# Minibinder design against a DUF2097 domain-containing protein

The target is a DUF2097 domain-containing protein from Methanobacteriaceae.

Target sequence: MEKILKMDCDEAISYVKDNVNDYDYLELSYNRVFTPGEVISVETDHLKGKDVCNVMIQVKGDTVRNTILIDLEEVKDDLIEMRHVPKDKEEGILIEIERCEI

Starting binder sequence: MTRKEQERVINRARREAWAEIQTGEPVLDVDILRLAVRILVEDGDDAALARMRRLFGQNPDLGRLYQEVVAEERAAQ

All structures and binding outcomes here come from a prediction model, and none is measured in the lab.

## Along helix 1

The first mutant is R15F, in the binder's helix 1, where the arginine lies against target F34 and L94 and forms a salt bridge with E81. It ranks far worse than the starting design, which remains the running best. The model cannot place it reliably, suggesting that hydrophobic bulk does not make up for the missing charge.

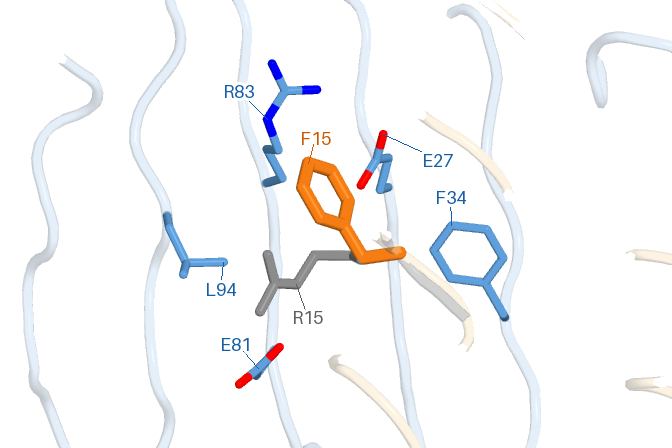
R15F laid onto the starting design's pose, with the old side chain gray, the new one orange and target residues, including F34, E81 and L94, blue. Only one of the repeated predictions is pictured each time, with dashes for its possible hydrogen bonds; the description keeps to bonds found in a majority of the models.

E7D shortens a helix 1 glutamate that touches target R32 and I80 and pairs with the charge of R32. The predicted effect is positive, and the substitution is kept. D7 retains the salt bridge and the I80 contact, while binder R3 and Q6 gain hydrogen bonds to target N31 and R32, respectively. The shorter acid may let this end of the helix settle closer.

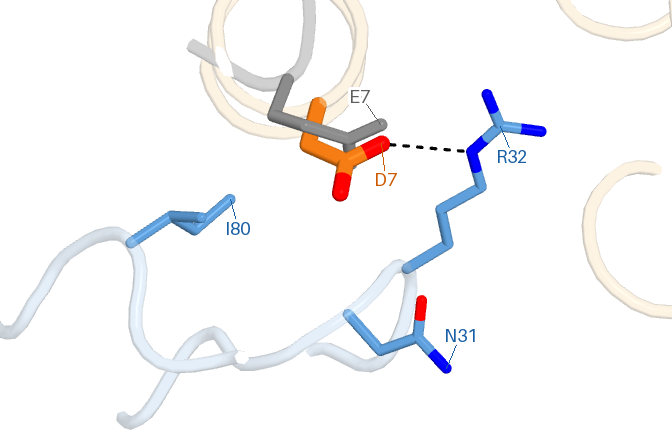
E7D with target N31, R32 and I80.

A19R replaces a helix 1 alanine that has no consistent contact with the target. The mutant outperforms the running best in silico and takes its place. R19 sits near the like-charged target R83, which does not explain the gain. New contacts farther away, including binder R8 against target I80, may contribute.

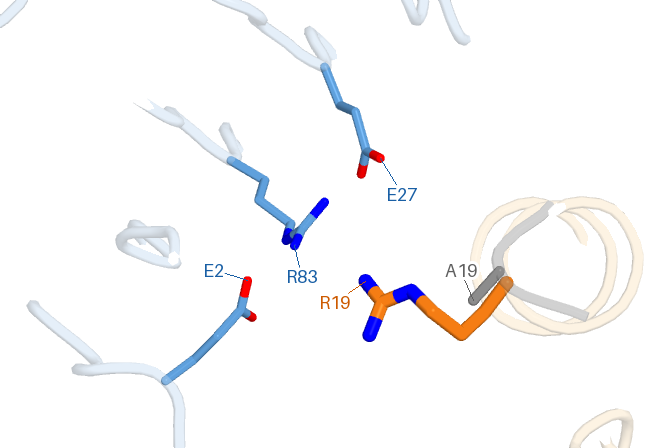
A19R with target E2, E27 and R83.

R15E reverses the charge of the binder arginine paired with target E81. By the model, this mutant is much less likely to bind. E15 finds a salt bridge with target R83 but also lies close to E27 and E81, and repulsion from those acids probably outweighs the new pairing.

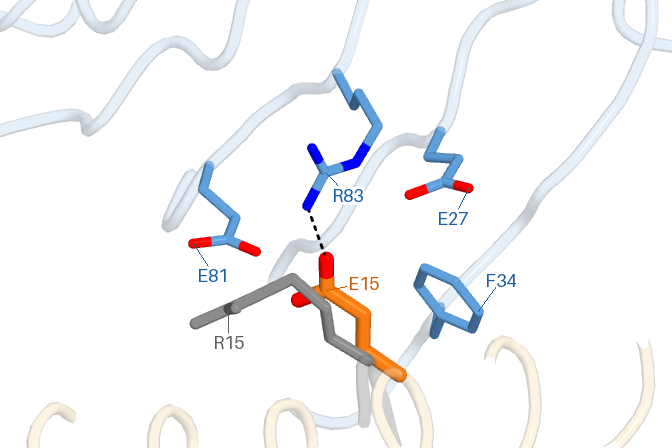
R15E with target E27, F34, E81 and R83.

D7W puts tryptophan in place of the binder aspartate that touches target N31 and bridges to R32. It is far inferior by the score. W7 rests against both residues, but the salt bridge disappears, as do the hydrogen bonds from binder R3 and Q6. A large neutral ring seems a poor partner for this polar loop.

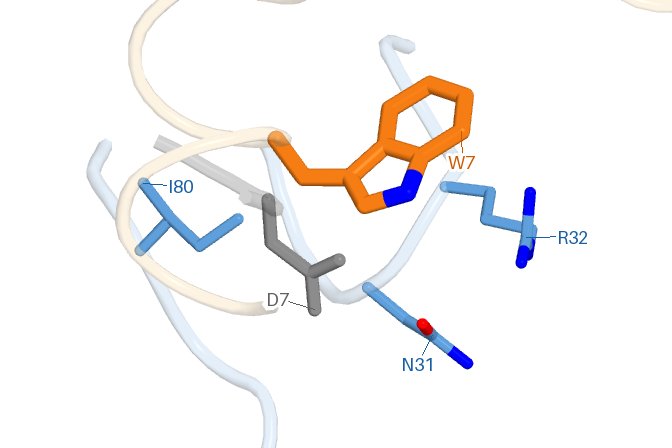
D7W with target N31, R32 and I80.

R15N/R19F changes two helix 1 arginines, one paired with target E81 and the other close to R83. The predicted effect is strongly negative, and no dependable binding pose emerges. Losing the positive charge at position 15 fits the earlier results, although the two substitutions cannot be judged separately.

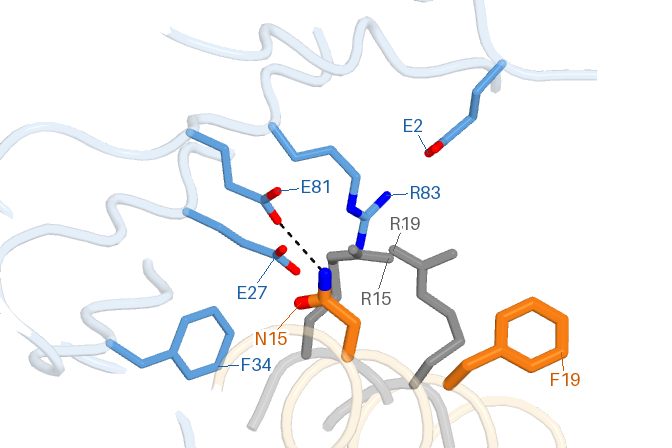
R15N/R19F with target E27, F34, E81 and R83.

R3Q alters a residue near the binder's N-terminus that hydrogen-bonds to target N31 and lies against R32 despite their shared charge. The mutant underperforms by a wide margin in silico. Q3 only grazes R32, and binder N11 shifts its hydrogen bonding from target S29 to the N31 backbone. The arginine's reach and hydrogen bonding apparently matter more than the repulsion it brings.

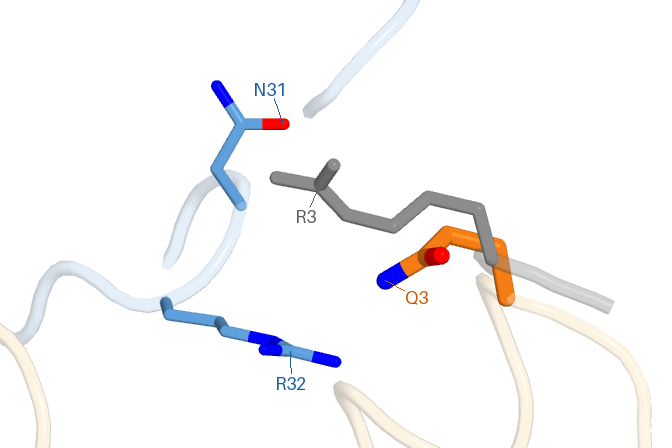
R3Q with target N31 and R32.

## Helix 1 and the contacts from neighbouring helices

K4D/A48S combines substitutions in helices 1 and 3. Binder K4 hydrogen-bonds to the backbone of target D77 and L79 and touches I80, while A48 sits against target R32. The pair is superior by the score and becomes the running best. Binder D4 and D7 both form new salt bridges with target R99, whereas S48 makes little contact with R32. Engaging R99 is a plausible cause, but neither substitution is tested alone.

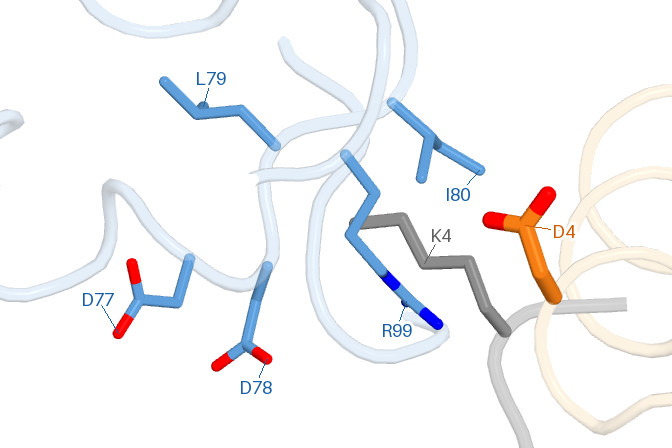
K4D, from the K4D/A48S mutant, with target D77, L79, I80 and R99.

D43H replaces a helix 2 aspartate that forms a salt bridge with target R32. It ranks much worse than the running best. H43 hardly reaches the arginine, and a mostly neutral histidine probably cannot stand in for a carboxylate in the acidic cluster around it.

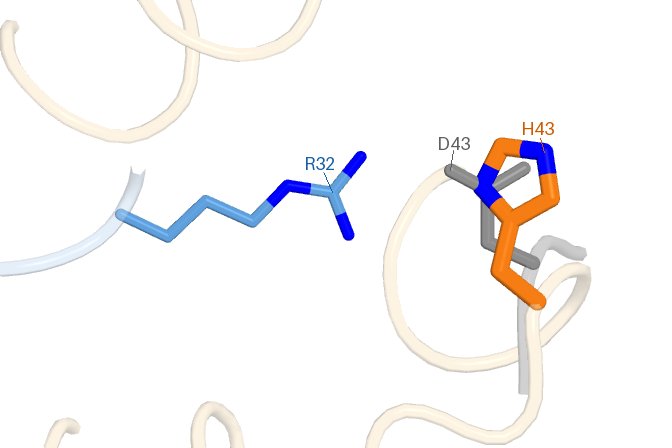
D43H with target R32.

D7W is now applied to the current binder, whose D7 pairs with both target R32 and R99. The predicted effect is again strongly negative. This time the model settles on no trustworthy arrangement, consistent with the loss of an acid that serves both arginines.

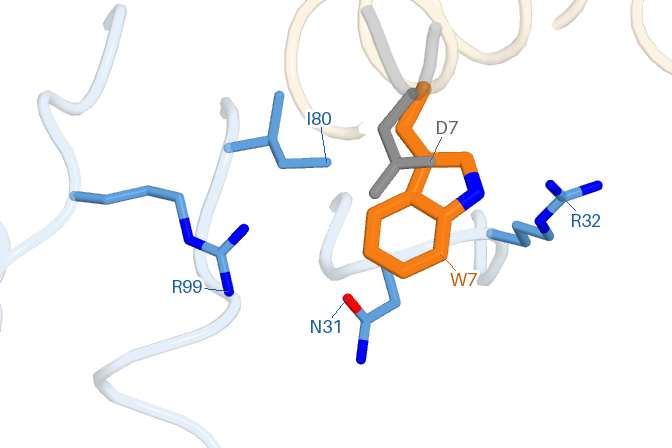
D7W with target N31, R32, I80 and R99.

Q6R/R15Y changes the helix 1 glutamine that hydrogen-bonds to target R32 and the arginine that pairs with E81. The model rates this mutant far less likely to bind and leaves its position uncertain. R6 could repel target R32, but the loss of binder R15 may be enough by itself, as it is with phenylalanine and glutamate.

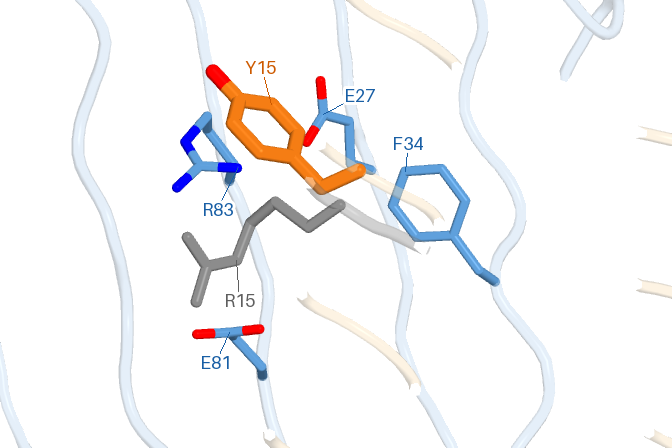
R15Y, from the Q6R/R15Y mutant, with target E27, F34, E81 and R83.

D4Y swaps the binder aspartate paired with target R99 for an aromatic residue. It underperforms in silico, so D4 stays. Y4 hydrogen-bonds to the backbone of target L79 and I97 and leans on I80 and R99, yet R99 loses its salt bridges to binder positions 4 and 7. The added contacts seem to be worth less than the charge complementarity they replace.

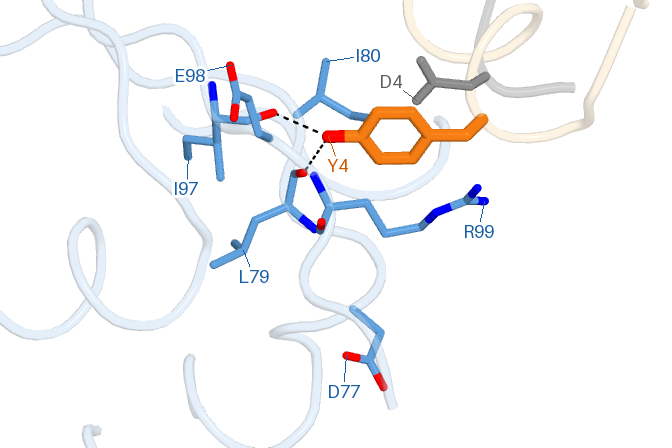
D4Y with target L79, I80, I97 and R99.

## Helix 2

I32T changes a binder isoleucine in helix 2 that makes no lasting contact with the target. The mutant ranks better and is carried forward. T32 also stays clear of the target, so the contacts offer no explanation. An indirect effect on how the binder's helices sit together is possible.

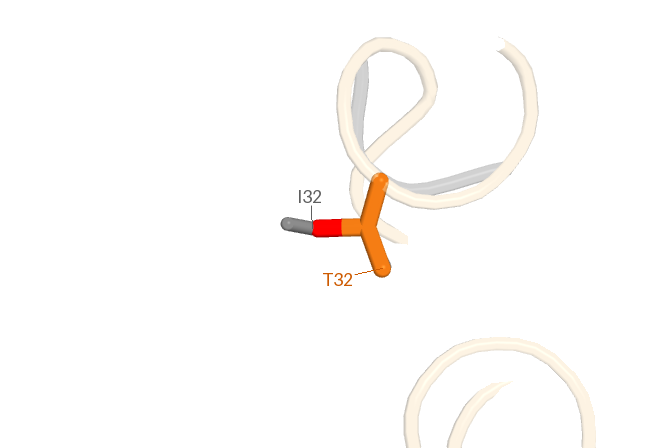
I32T in the binder, with no target residue near enough to be drawn.

L40Y enlarges a helix 2 leucine that lies against target R32. This mutant is far inferior by the score, and the model finds no convincing way to dock it. Tyrosine may be too large for the space beside R32, or it may disturb the binder's own packing.

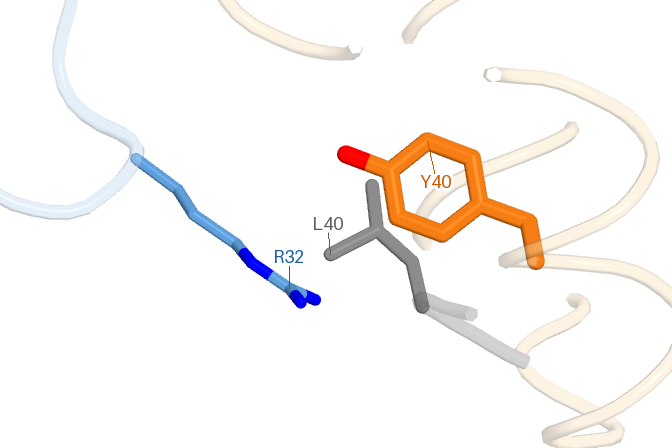
L40Y with target R32.

## Helix 1 beside the target's strands

R14T shortens a helix 1 arginine that hydrogen-bonds to the backbone of target R32 and touches F34. By the model, the mutant is more likely to bind, and it becomes the running best. T14 keeps the F34 contact and gives up the hydrogen bond. The contacts alone do not account for the gain, though removing a flexible, positive side chain near target R32 could help.

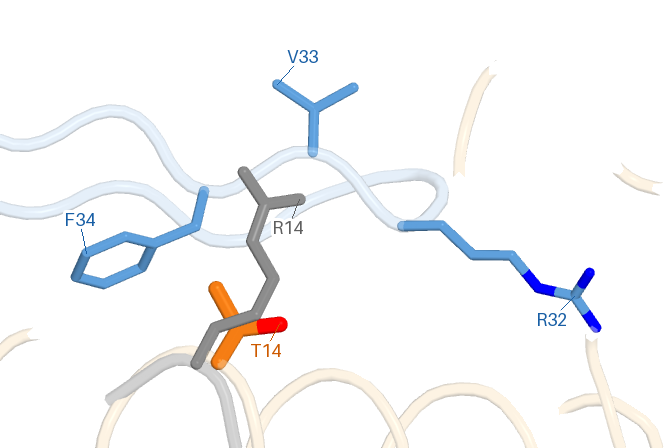
R14T with target R32, V33 and F34.

D4E lengthens the binder acid that touches target R99 and forms a salt bridge with it. The predicted effect is about neutral, and D4 is retained. E4 still touches R99 but loses the salt bridge, while binder R15 gains one with target E27. These changes may cancel, or a negative charge near R99 may suffice without direct pairing.

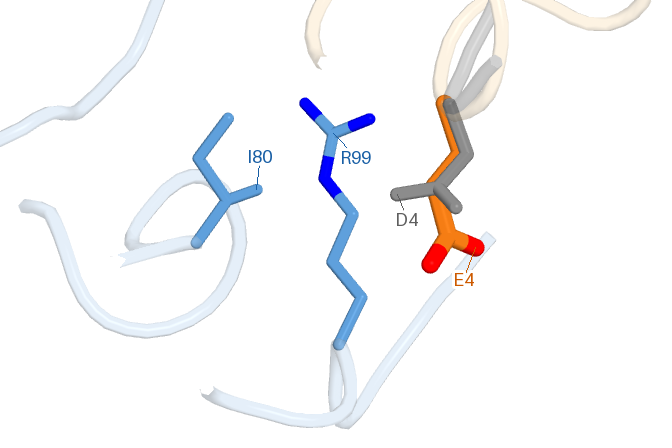
D4E with target I80 and R99.

N11E introduces a charge at the helix 1 asparagine that hydrogen-bonds to target S29 and E81 and touches I80. It ranks far worse, leaving the running best unchanged. E11 contacts S29, R32 and I80 and bonds to the R32 backbone, but both original hydrogen bonds vanish, along with those from binder W18 to target Y25 and E27. A carboxylate lacks the amide's donor group and probably repels E81, which may displace the helix.

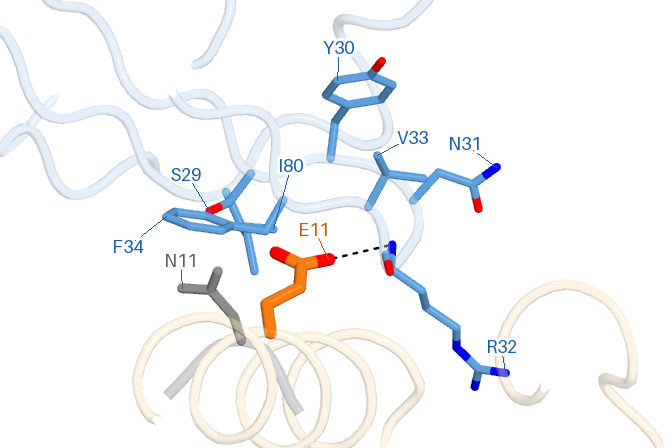
N11E with target S29, R32, F34 and I80.

## The whole interface

The best design overall carries K4D/E7D/R14T/A19R/I32T/A48S. It ranks far better than the starting design, and the model is confident in its interface.

Final binder sequence: MTRDEQDRVINRATREAWREIQTGEPVLDVDTLRLAVRILVEDGDDASLARMRRLFGQNPDLGRLYQEVVAEERAAQ

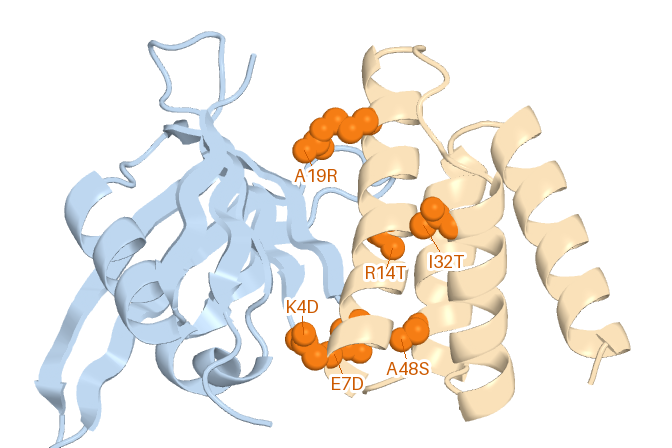
The final complex, with the target pale blue, the binder pale orange and side chains that differ from the start as orange spheres.

The predictions favor a binder whose first helix follows the target's changing charge. At one end, target R32 and R99 call for acids. Binder D7 pairs with both, and aspartate is preferred over glutamate at that position. Binder D43 and D45 add salt bridges to R32, while position 4 accepts either acid beside R99. Binder R3, Q6, I10 and L40 complete the surroundings of R32.

In the middle, the model favors a neutral amide at binder position 11, hydrogen-bonding to target S29 and E81, and arginine at 15, paired with E81. A small threonine at 14 is enough to contact target F34. Farther along, binder R19 forms a salt bridge with target E27 in the final model. Binder W18 lies against target F34, P36, K60 and G61 and hydrogen-bonds to Y25 and E27, although no mutant tests its importance.

The predictions argue against aromatic residues at binder positions 4, 7, 15 and 40, acids at 11 and 15, glutamine at 3 and histidine at 43. Where a side chain already matches the target's charge or hydrogen bonding, replacing it with a bulky ring is predicted to weaken binding, even when the ring adds contacts.